# A minibinder against an IS200-like transposase domain

A surface that mixes hydrocarbon with amides and charges sets a binder two tasks at once: covering the nonpolar patches and finding partners for the polar groups buried alongside them. The site considered here, on a transposase IS200-like domain-containing protein from a Clostridiales bacterium, is such a surface. No experiment informs this account, and all structures and binding effects are computed predictions.

Target sequence: MLKQRKNIRLRYFDYNSAGAYFVTFCTHNQDNILASFVGAIHESPEMILTDYGIIVDNIIKNLQYQNVSIPYYTVMPNHVHLVIIVNDNVVKNTRSIVSNVIGFIKMNASKQAHKIDENINVWQRGFYDHVIRDENDYISIVEYIQNNPLKWVLDKYYK

Starting binder, 64 residues: MKSLSIYKNGNTGRYLLFVNFSPPDDDDDDDDDEPKEGYVEDVSIFDSLEEALEAARELYRELQ

Co-folded model of the target and the binder:
Amino acid sequence: MLKQRKNIRLRYFDYNSAGAYFVTFCTHNQDNILASFVGAIHESPEMILTDYGIIVDNIIKNLQYQNVSIPYYTVMPNHVHLVIIVNDNVVKNTRSIVSNVIGFIKMNASKQAHKIDENINVWQRGFYDHVIRDENDYISIVEYIQNNPLKWVLDKYYK
Amino acid sequence: MKSLSIYKNGNTGRYLLFVNFSPPDDDDDDDDDEPKEGYVEDVSIFDSLEEALEAARELYRELQ
């Protein structure tokens, strides 16, 4: 099971294919509905998912989508970061595939969240994406994702 | 195929029971028309692990 930075690798991956993406999507109004932190900020506080955050985490963990994998992700209080790999050499228009899978995740999460609060509006429209251009970029992004809960106060989405 | 997952909310002490759908893995090379998405079909929340487990057992019988 690959959990350490020294195992961060996309062997034989052609980064010029634009098949690897770093994606971020946010909650409606960037409200902190997915997680909270417990403990003092200066004492390495622990992030604990809410019911909504647990729903999102379980959806991504159980996602099966043809030619798509999500090897790394994190659920933050008001946003989600994902690494998305479109792994099919004959597939074109990889950005459209990324858009479709994000829409699918958002829709599934909203449907389940409505069982808790039928009036909740979970998501901001759209998402931010960055095509991962080389191995160093990939490694930096994965390290960012894996360390992101520890650095929430320094995060640009912090509210 | 459906599976069940239980998670504890560390803030509330309550338990979430998920019903997860996984599409079959066969025919991936030749059949692109079948549903290919795995997703969460349902979520229920319980005040105790015992209640979540009882609900899971009931659902498991229905899946047989």
């Amino acid at each position: 099971m690959l959990k350490q930075r020294k195992n961060i690798r996309l062997r034989y991956f052609d980064y010029n294919s634009a098949g690897a993406y770093f994606v971020t999507f946010c909650t409606h109004n960037q409200d902190n509905i997915l997680a909270s932190f417990v403990g003092a900020i200066h004492e390495s506080p622990e992030m604990i998912l809410t019911d909504y955050g647990i729903i999102v985490d379980n959806i991504i963990k159980n996602l099966q989508y043809q030619n798509v994998s999500i090897p790394y992700y994190t659920v933050m209080p008001n946003h989600v970061h994902l690494v998305i790999i479109v792994n099919d050499n004959v597939v074109k228009n990889t950005r459209s595939i990324v858009s479709n899978v994000i829409g699918f995740i958002k829709m599934n999460a909203s449907k389940q969240a409505h069982k808790i609060d039928e009036n909740i509006n979970v998501w901001q429209r759209g998402f931010y994406d960055h095509v991962i251009r080389d191995e160093n970029d990939y490694i930096s992004i994965v390290e960012y994702i894996q360390n992101n809960p520890l650095k929430w106060v320094l995060d640009k989405y912090y509210k | 195929m459906k599976s069940l997952s239980i998670y504890k909310n560390g803030n509330t002490g309550r338990y979430l029971l998920f019903v997860n759908f996984s599409p079959p893995d066969d025919d991936d090379d030749d059949d692109d028309d079948e549903p290919k998405e795995g997703y969460v079909e349902d979520v229920s929340i319980f005040d105790s692990l015992e209640e979540a487990l009882e609900a899971a057992r009931e659902l498991y019988r229905e899946l047989q």

One helical stretch of the target presents D51, I54, I55, N58, I59, K61 and N62, followed by a loop bearing L63, Q64 and Y65. Another presents F104, N108, Q112, K115 and I116, while S36 and I48 lie in strands. The binder meets this surface with three strands and their loops. Every edit is made in the binder, and each trial is compared with the parent, the best design up to that point.

## Strand 3 and the loop leading into it

In trial 1, if I45R is applied to the binder, predicted binding goes down sharply. I45, in strand 3, rests against target I116, whereas the arginine variant has no reliable docked structure. A long, charged side chain is probably a poor substitute in this contact between hydrocarbons.

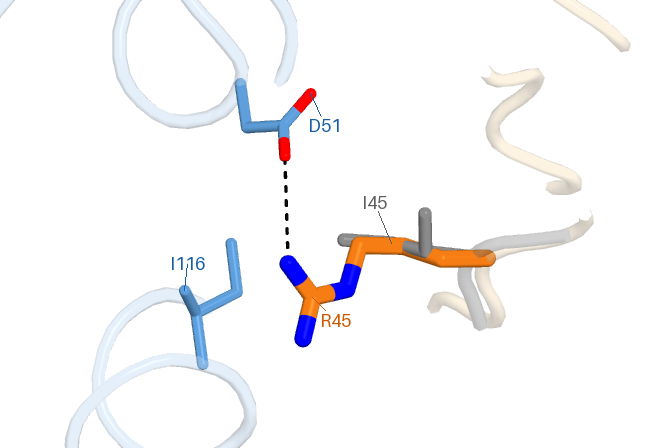
Close-up of I45R with target D51 and I116, with the old side chain gray, the new one orange and target residues blue. Dashes in these pictures mark polar contacts in a single prediction; the text counts only contacts that most of the models share.

In trial 2, variant G38S is predicted to be affinity-enhancing, and it becomes the parent. Loop residue G38 forms a backbone-to-backbone hydrogen bond with target Q64. Serine keeps that bond, lies against Q64 and adds hydrogen bonds to the backbone of target N62 and Q64. A small hydroxyl that reaches main-chain groups plausibly outweighs the accompanying loss of the bond from binder S22 to Q64.

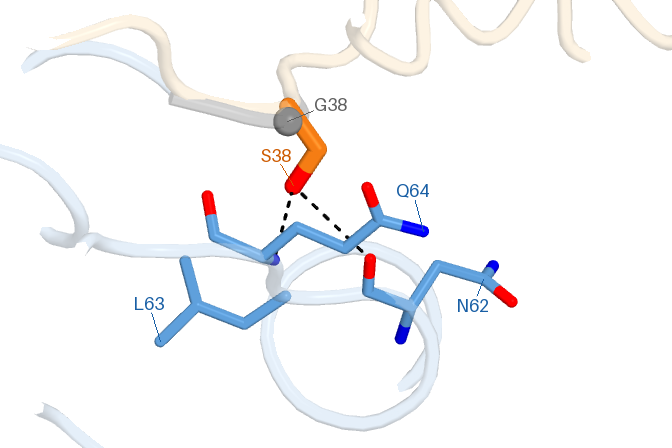
Close-up of G38S with target N62, L63 and Q64.

In trial 3, S38V, taken on its own, appears to disfavor predicted binding strongly. The variant cannot be placed on the target with confidence. Valine lacks the hydroxyl that bonds to the N62 and Q64 backbone, and since glycine is accommodated without one, its branched bulk may also matter.

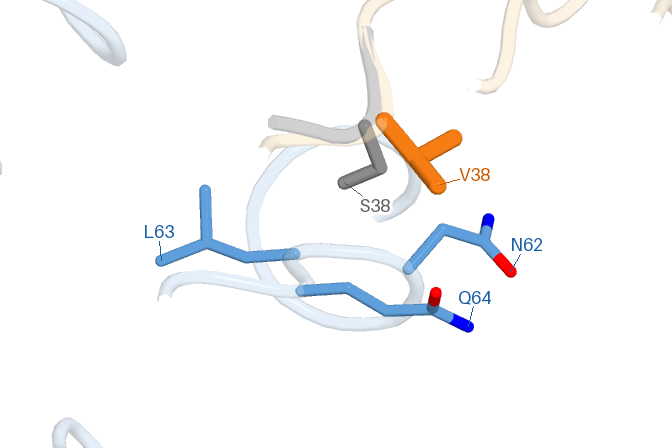
Close-up of S38V with target N62, L63 and Q64.

## The face of the sheet and its flanks

In trial 4, as for G10D with L16P, the binder ends up with far worse predicted binding and no dependable complex. Loop residue G10 only grazes target I48, while L16 in strand 2 lies against target D51 and I54. Proline could disrupt the strand, and aspartate could strain a loop suited to glycine, but the pair does not separate these effects.

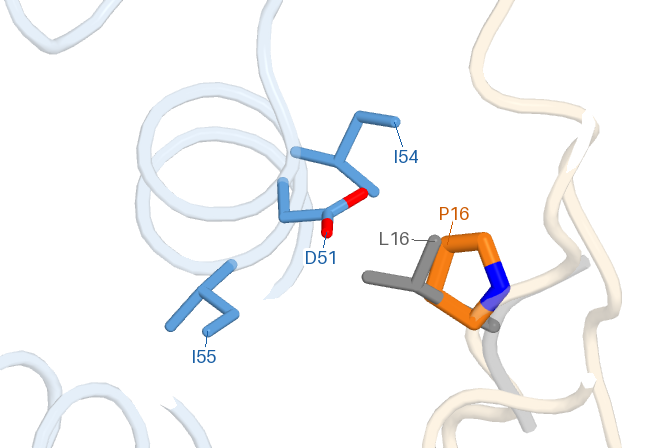
Close-up of L16P, laid onto the parent's pose, with target D51, I54 and I55.

In trial 5, if F18N is applied, binding is expected to fall steeply. F18, in strand 2, covers target I54, I55 and N58, and the variant's placement is uncertain. A small, polar amide presumably cannot replace the broad ring over the isoleucines.

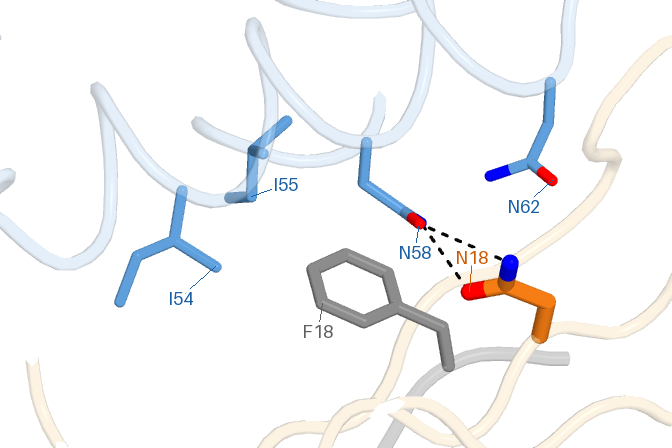
Close-up of F18N with target I54, I55, N58 and N62.

In trial 6, variant V43G is modelled as strongly affinity-lowering, with no trustworthy binding geometry. V43, in strand 3, contacts target Q112 and K115 and hydrogen-bonds to Q112 through its backbone. Glycine could still form that bond in principle, but it removes the side chain and probably loosens the strand.

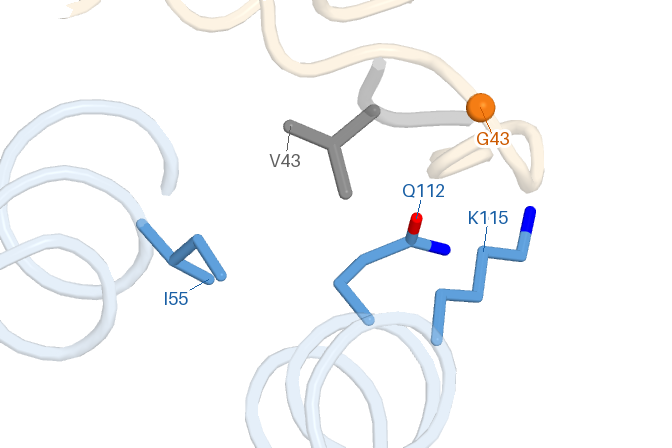
Close-up of V43G, laid onto the parent's pose, with target I55, Q112 and K115.

In trial 7, D42E by itself appears to disfavor predicted binding. Either acid at this strand 3 position forms a salt bridge with target K115. With glutamate, however, binder E41 loses its backbone hydrogen bond to target Q112, and binder V43 loses contact with K115. The longer side chain seems to preserve the charge pair at the expense of its neighbors' fit.

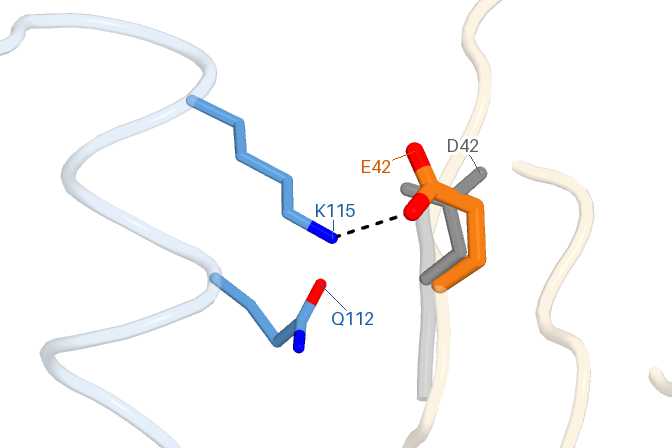
Close-up of D42E with target Q112 and K115.

In trial 8, as for N9L, the binder is predicted to bind much worse. N9, in strand 1, hydrogen-bonds to target D51 and touches I54, while the leucine variant finds no convincing position. Leucine is of similar size but has no side-chain donor, which may leave the D51 carboxylate short of a partner.

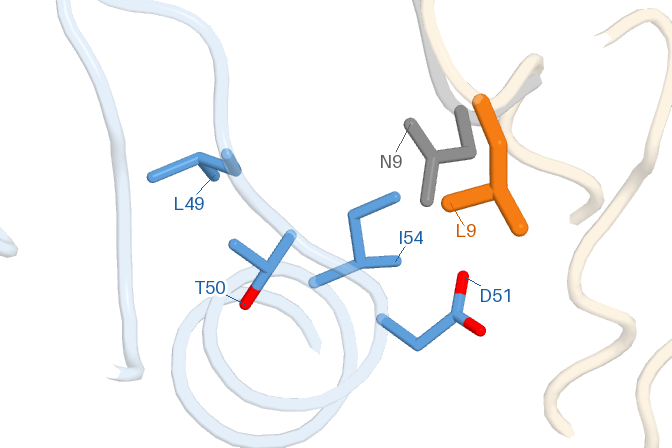
Close-up of N9L, laid onto the parent's pose, with target L49, T50, D51 and I54.

## The loops and the polar contacts

In trial 9, if S38N is applied, computed binding drops sharply and the docked arrangement becomes unreliable. Asparagine can form hydrogen bonds, but its longer amide probably cannot reproduce the geometry of the serine hydroxyl against the backbone of target N62 and Q64.

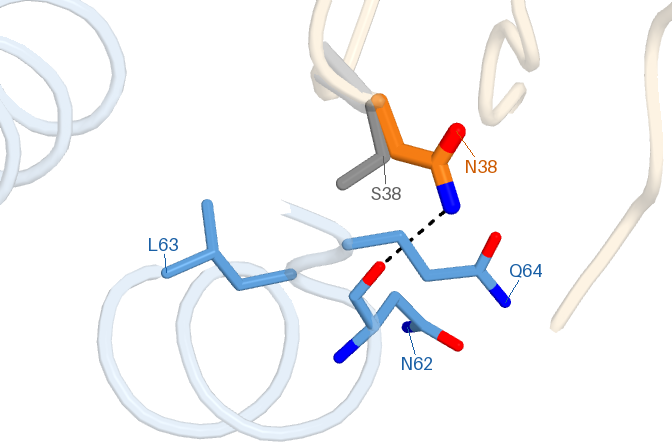
Close-up of S38N with target N62, L63 and Q64.

In trial 10, the variant carrying N11W and P35E is predicted to be strongly affinity-lowering, without a well-defined complex. Both positions are in loops: N11 hydrogen-bonds to target S36 and lies against I48, whereas P35 only brushes target Q66. The indole may be too bulky, or removing proline may relax its loop, and neither edit can be blamed alone.

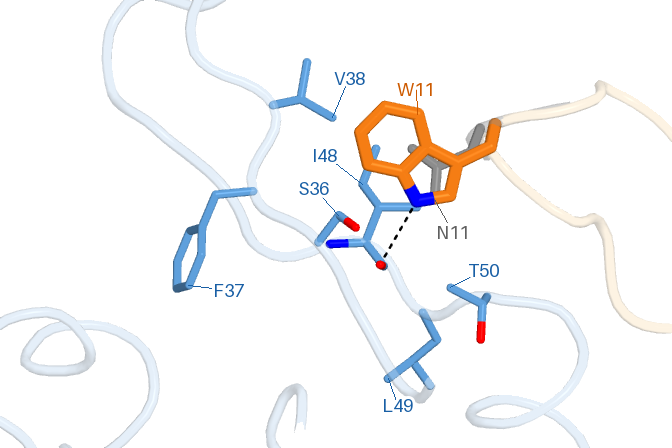
Close-up of N11W with target S36, F37, V38, I48, L49 and T50.

In trial 11, N11R and S38G, taken together, appear to disfavor predicted binding heavily, and no reliable placement emerges. Reverting to glycine gives up the hydroxyl gained in trial 2. It also leaves N11R as the only difference from the starting design, which does have a modelled interface. This suggests that arginine is a poor replacement for the compact amide beside target S36 and I48.

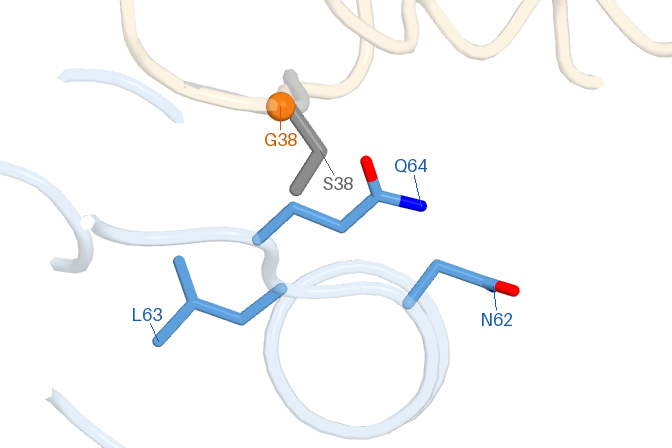
Close-up of S38G with target N62, L63 and Q64.

In trial 12, as for N20D with D42N, the binder ends up much weaker in the prediction, and its position is unresolved. N20, in strand 2, hydrogen-bonds to target N58, and aspartate has no side-chain donor to offer there. Asparagine at 42 removes the charge that pairs with target K115. Either change could account for the loss.

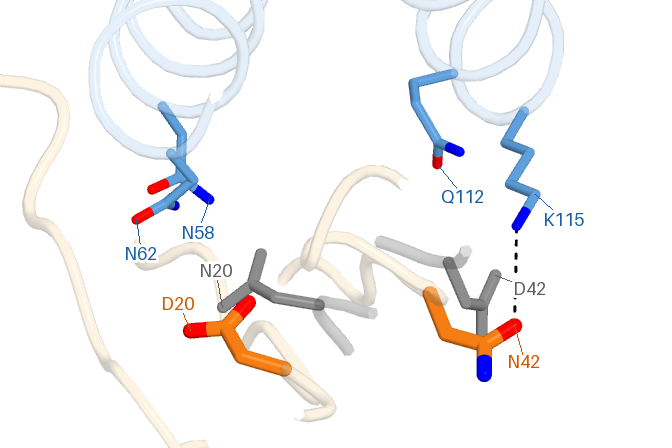
Close-up of N20D and D42N with target N58, N62, Q112 and K115.

In trial 13, if V40R and D42M are applied, expected binding goes far down, with no credible docked structure. V40, in strand 3, sits against target I59 and Q112 while its backbone hydrogen-bonds to N108 and Q112. Arginine may crowd this close approach, and methionine cannot form the K115 salt bridge. Their separate costs are unknown.

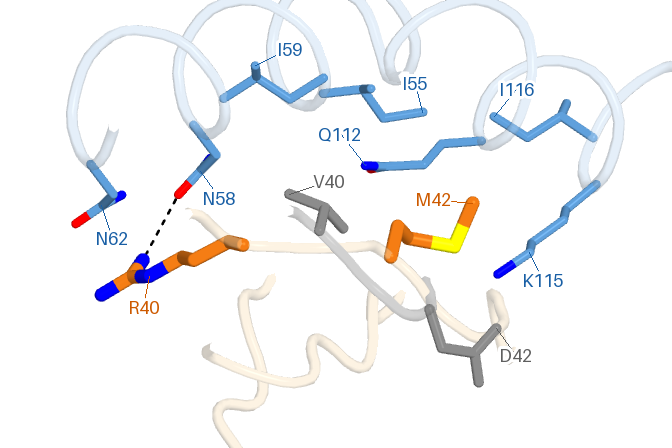
Close-up of V40R and D42M with target I55, N58, I59, N62, Q112, K115 and I116.

## Along the target helices and the Q64 loop

In trial 14, variant N9F is computed to be strongly affinity-lowering, and its binding mode is uncertain. Like leucine, phenylalanine offers hydrocarbon to target I54 but no hydrogen bond to D51. The two results together suggest that the polar contact matters more here than added nonpolar surface.

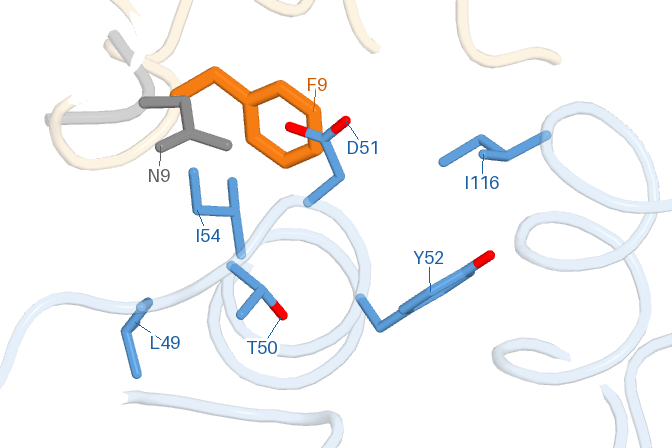
Close-up of N9F, laid onto the parent's pose, with target L49, T50, D51, Y52, I54 and I116.

In trial 15, V43D alone appears to disfavor predicted binding strongly. Although valine touches target K115 as well as Q112, an acid in its place yields no dependable complex. Aspartate and glycine are both poor strand formers, and both lack valine's nonpolar branch, so either property could explain the two outcomes.

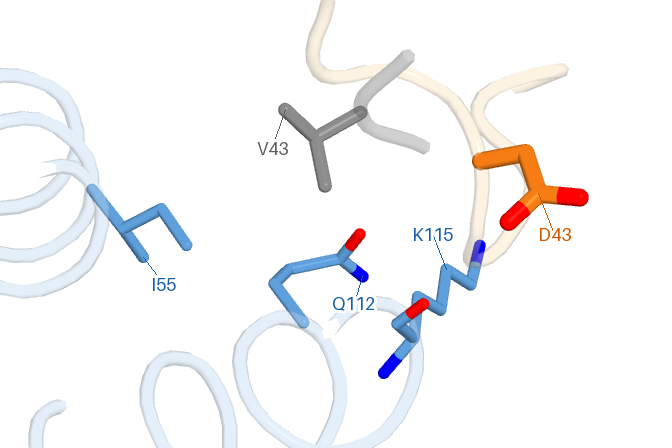
Close-up of V43D, laid onto the parent's pose, with target I55, Q112 and K115.

In trial 16, as for Y7S, the binder ends up with better predicted binding, and the edit joins G38S in the parent. Y7, in strand 1, lies against target I54 and N58 and hydrogen-bonds to N58. Serine makes only a glancing contact with I54, and binder V43 also loses its contact with target K115. These changes do not explain the gain.

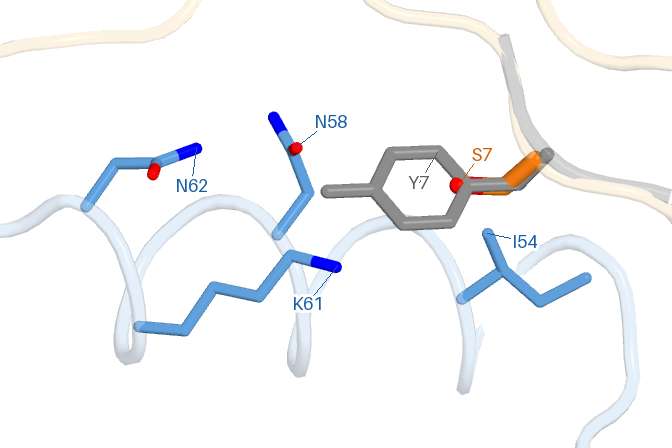
Close-up of Y7S with target I54, N58, K61 and N62.

In trial 17, if L16S is applied, modelled binding declines steeply and the binder cannot be confidently positioned. Serine is probably too small and polar to replace leucine against target D51 and I54. This single edit shows that position 16 is sensitive even without a proline in the strand.

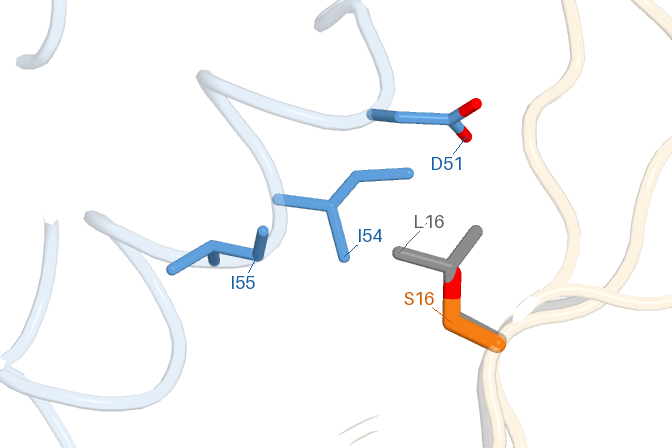
Close-up of L16S with target D51, I54 and I55.

In trial 18, variant S38N, now on the parent containing Y7S, is again predicted to be strongly affinity-lowering. This time its contacts can be read. Asparagine still bonds to the backbone of target N62, and it touches and hydrogen-bonds to Q64. However, serine's bonds to the Q64 backbone and its contact with target L63 disappear, as does the contact of binder P23 with Q64. The larger side chain seems to disturb the close fit between the loops.

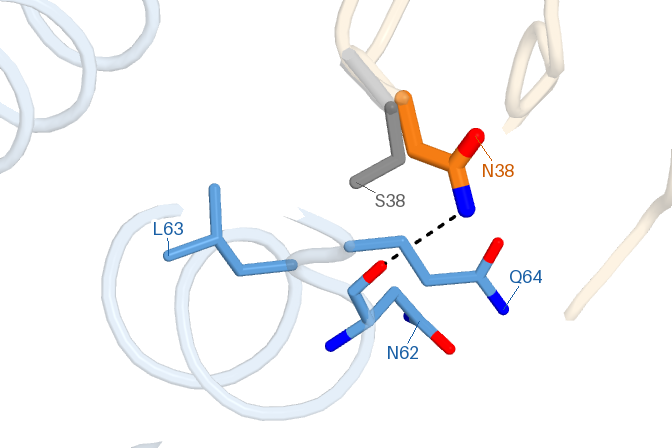
Close-up of S38N with target N62, L63 and Q64.

In trial 19, S5E and F21Y, taken together, appear to favor predicted binding, and both are carried forward. S5, in strand 1, hydrogen-bonds to target N58. Glutamate keeps that partner, adds a hydrogen bond to target N62 and forms a salt bridge with target K61. Position 21, in strand 2, has no persistent target contact as either residue. The new glutamate contacts offer a plausible explanation, but an indirect contribution from tyrosine cannot be excluded.

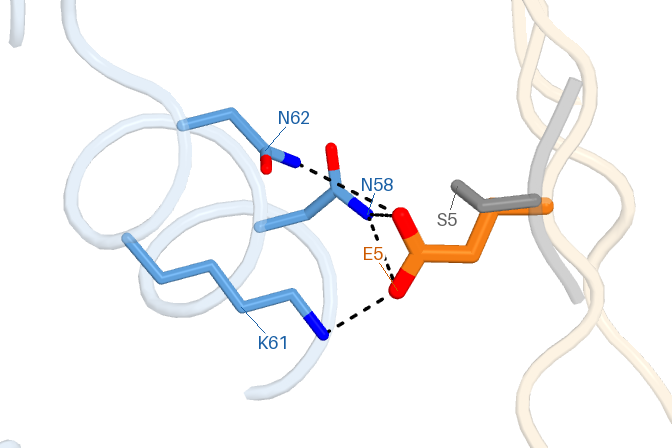
Close-up of S5E with target N58, K61 and N62.

## The complete interface

The best design overall comes from trial 19 and carries S5E, Y7S, F21Y and G38S. It is predicted to bind far better than the starting design, and its interface is modelled with confidence.

Final binder: MKSLEISKNGNTGRYLLFVNYSPPDDDDDDDDDEPKESYVEDVSIFDSLEEALEAARELYRELQ

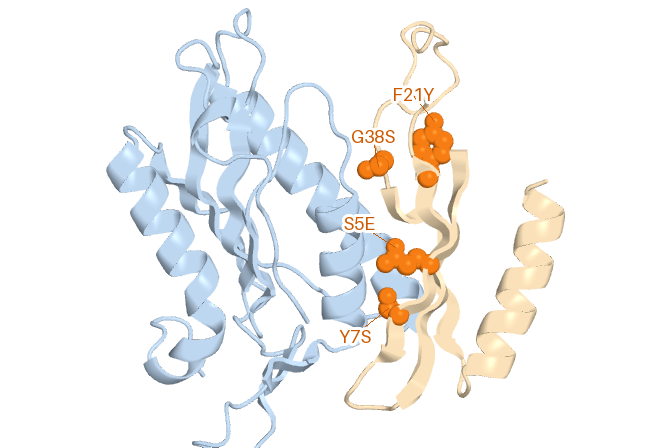
The whole final complex, with the target pale blue, the binder pale orange and side chains that differ from the start as orange spheres.

For this target, the predictions favor nonpolar side chains over the isoleucines: binder L16 and F18 on target I54 and I55, and binder I45 on target I116. Small polar replacements at 16 or 18 and arginine at 45 are best avoided. Binder V40 covers target I59, and E37 and Y39 lie against target F104, although none is tested alone. Along strand 3, the backbone of residues 40, 41 and 43 bonds to target N108, Q112 and K115, and valine at 43 is preferred to glycine or aspartate.

At the polar contacts, the predictions favor side chains of matching reach. Binder position 38 prefers serine against the backbone of target N62 and Q64, with glycine poorer and valine or asparagine much poorer. Position 9 prefers asparagine to leucine or phenylalanine beside target D51, and position 42 prefers aspartate to glutamate opposite target K115. Asparagines at 11 and 20 partner target S36 and N58, though the evidence for keeping them is less direct. Around target N58, K61 and N62, the favored combination has serine rather than tyrosine at 7 and a glutamate at 5, the latter supported only in company with Y21.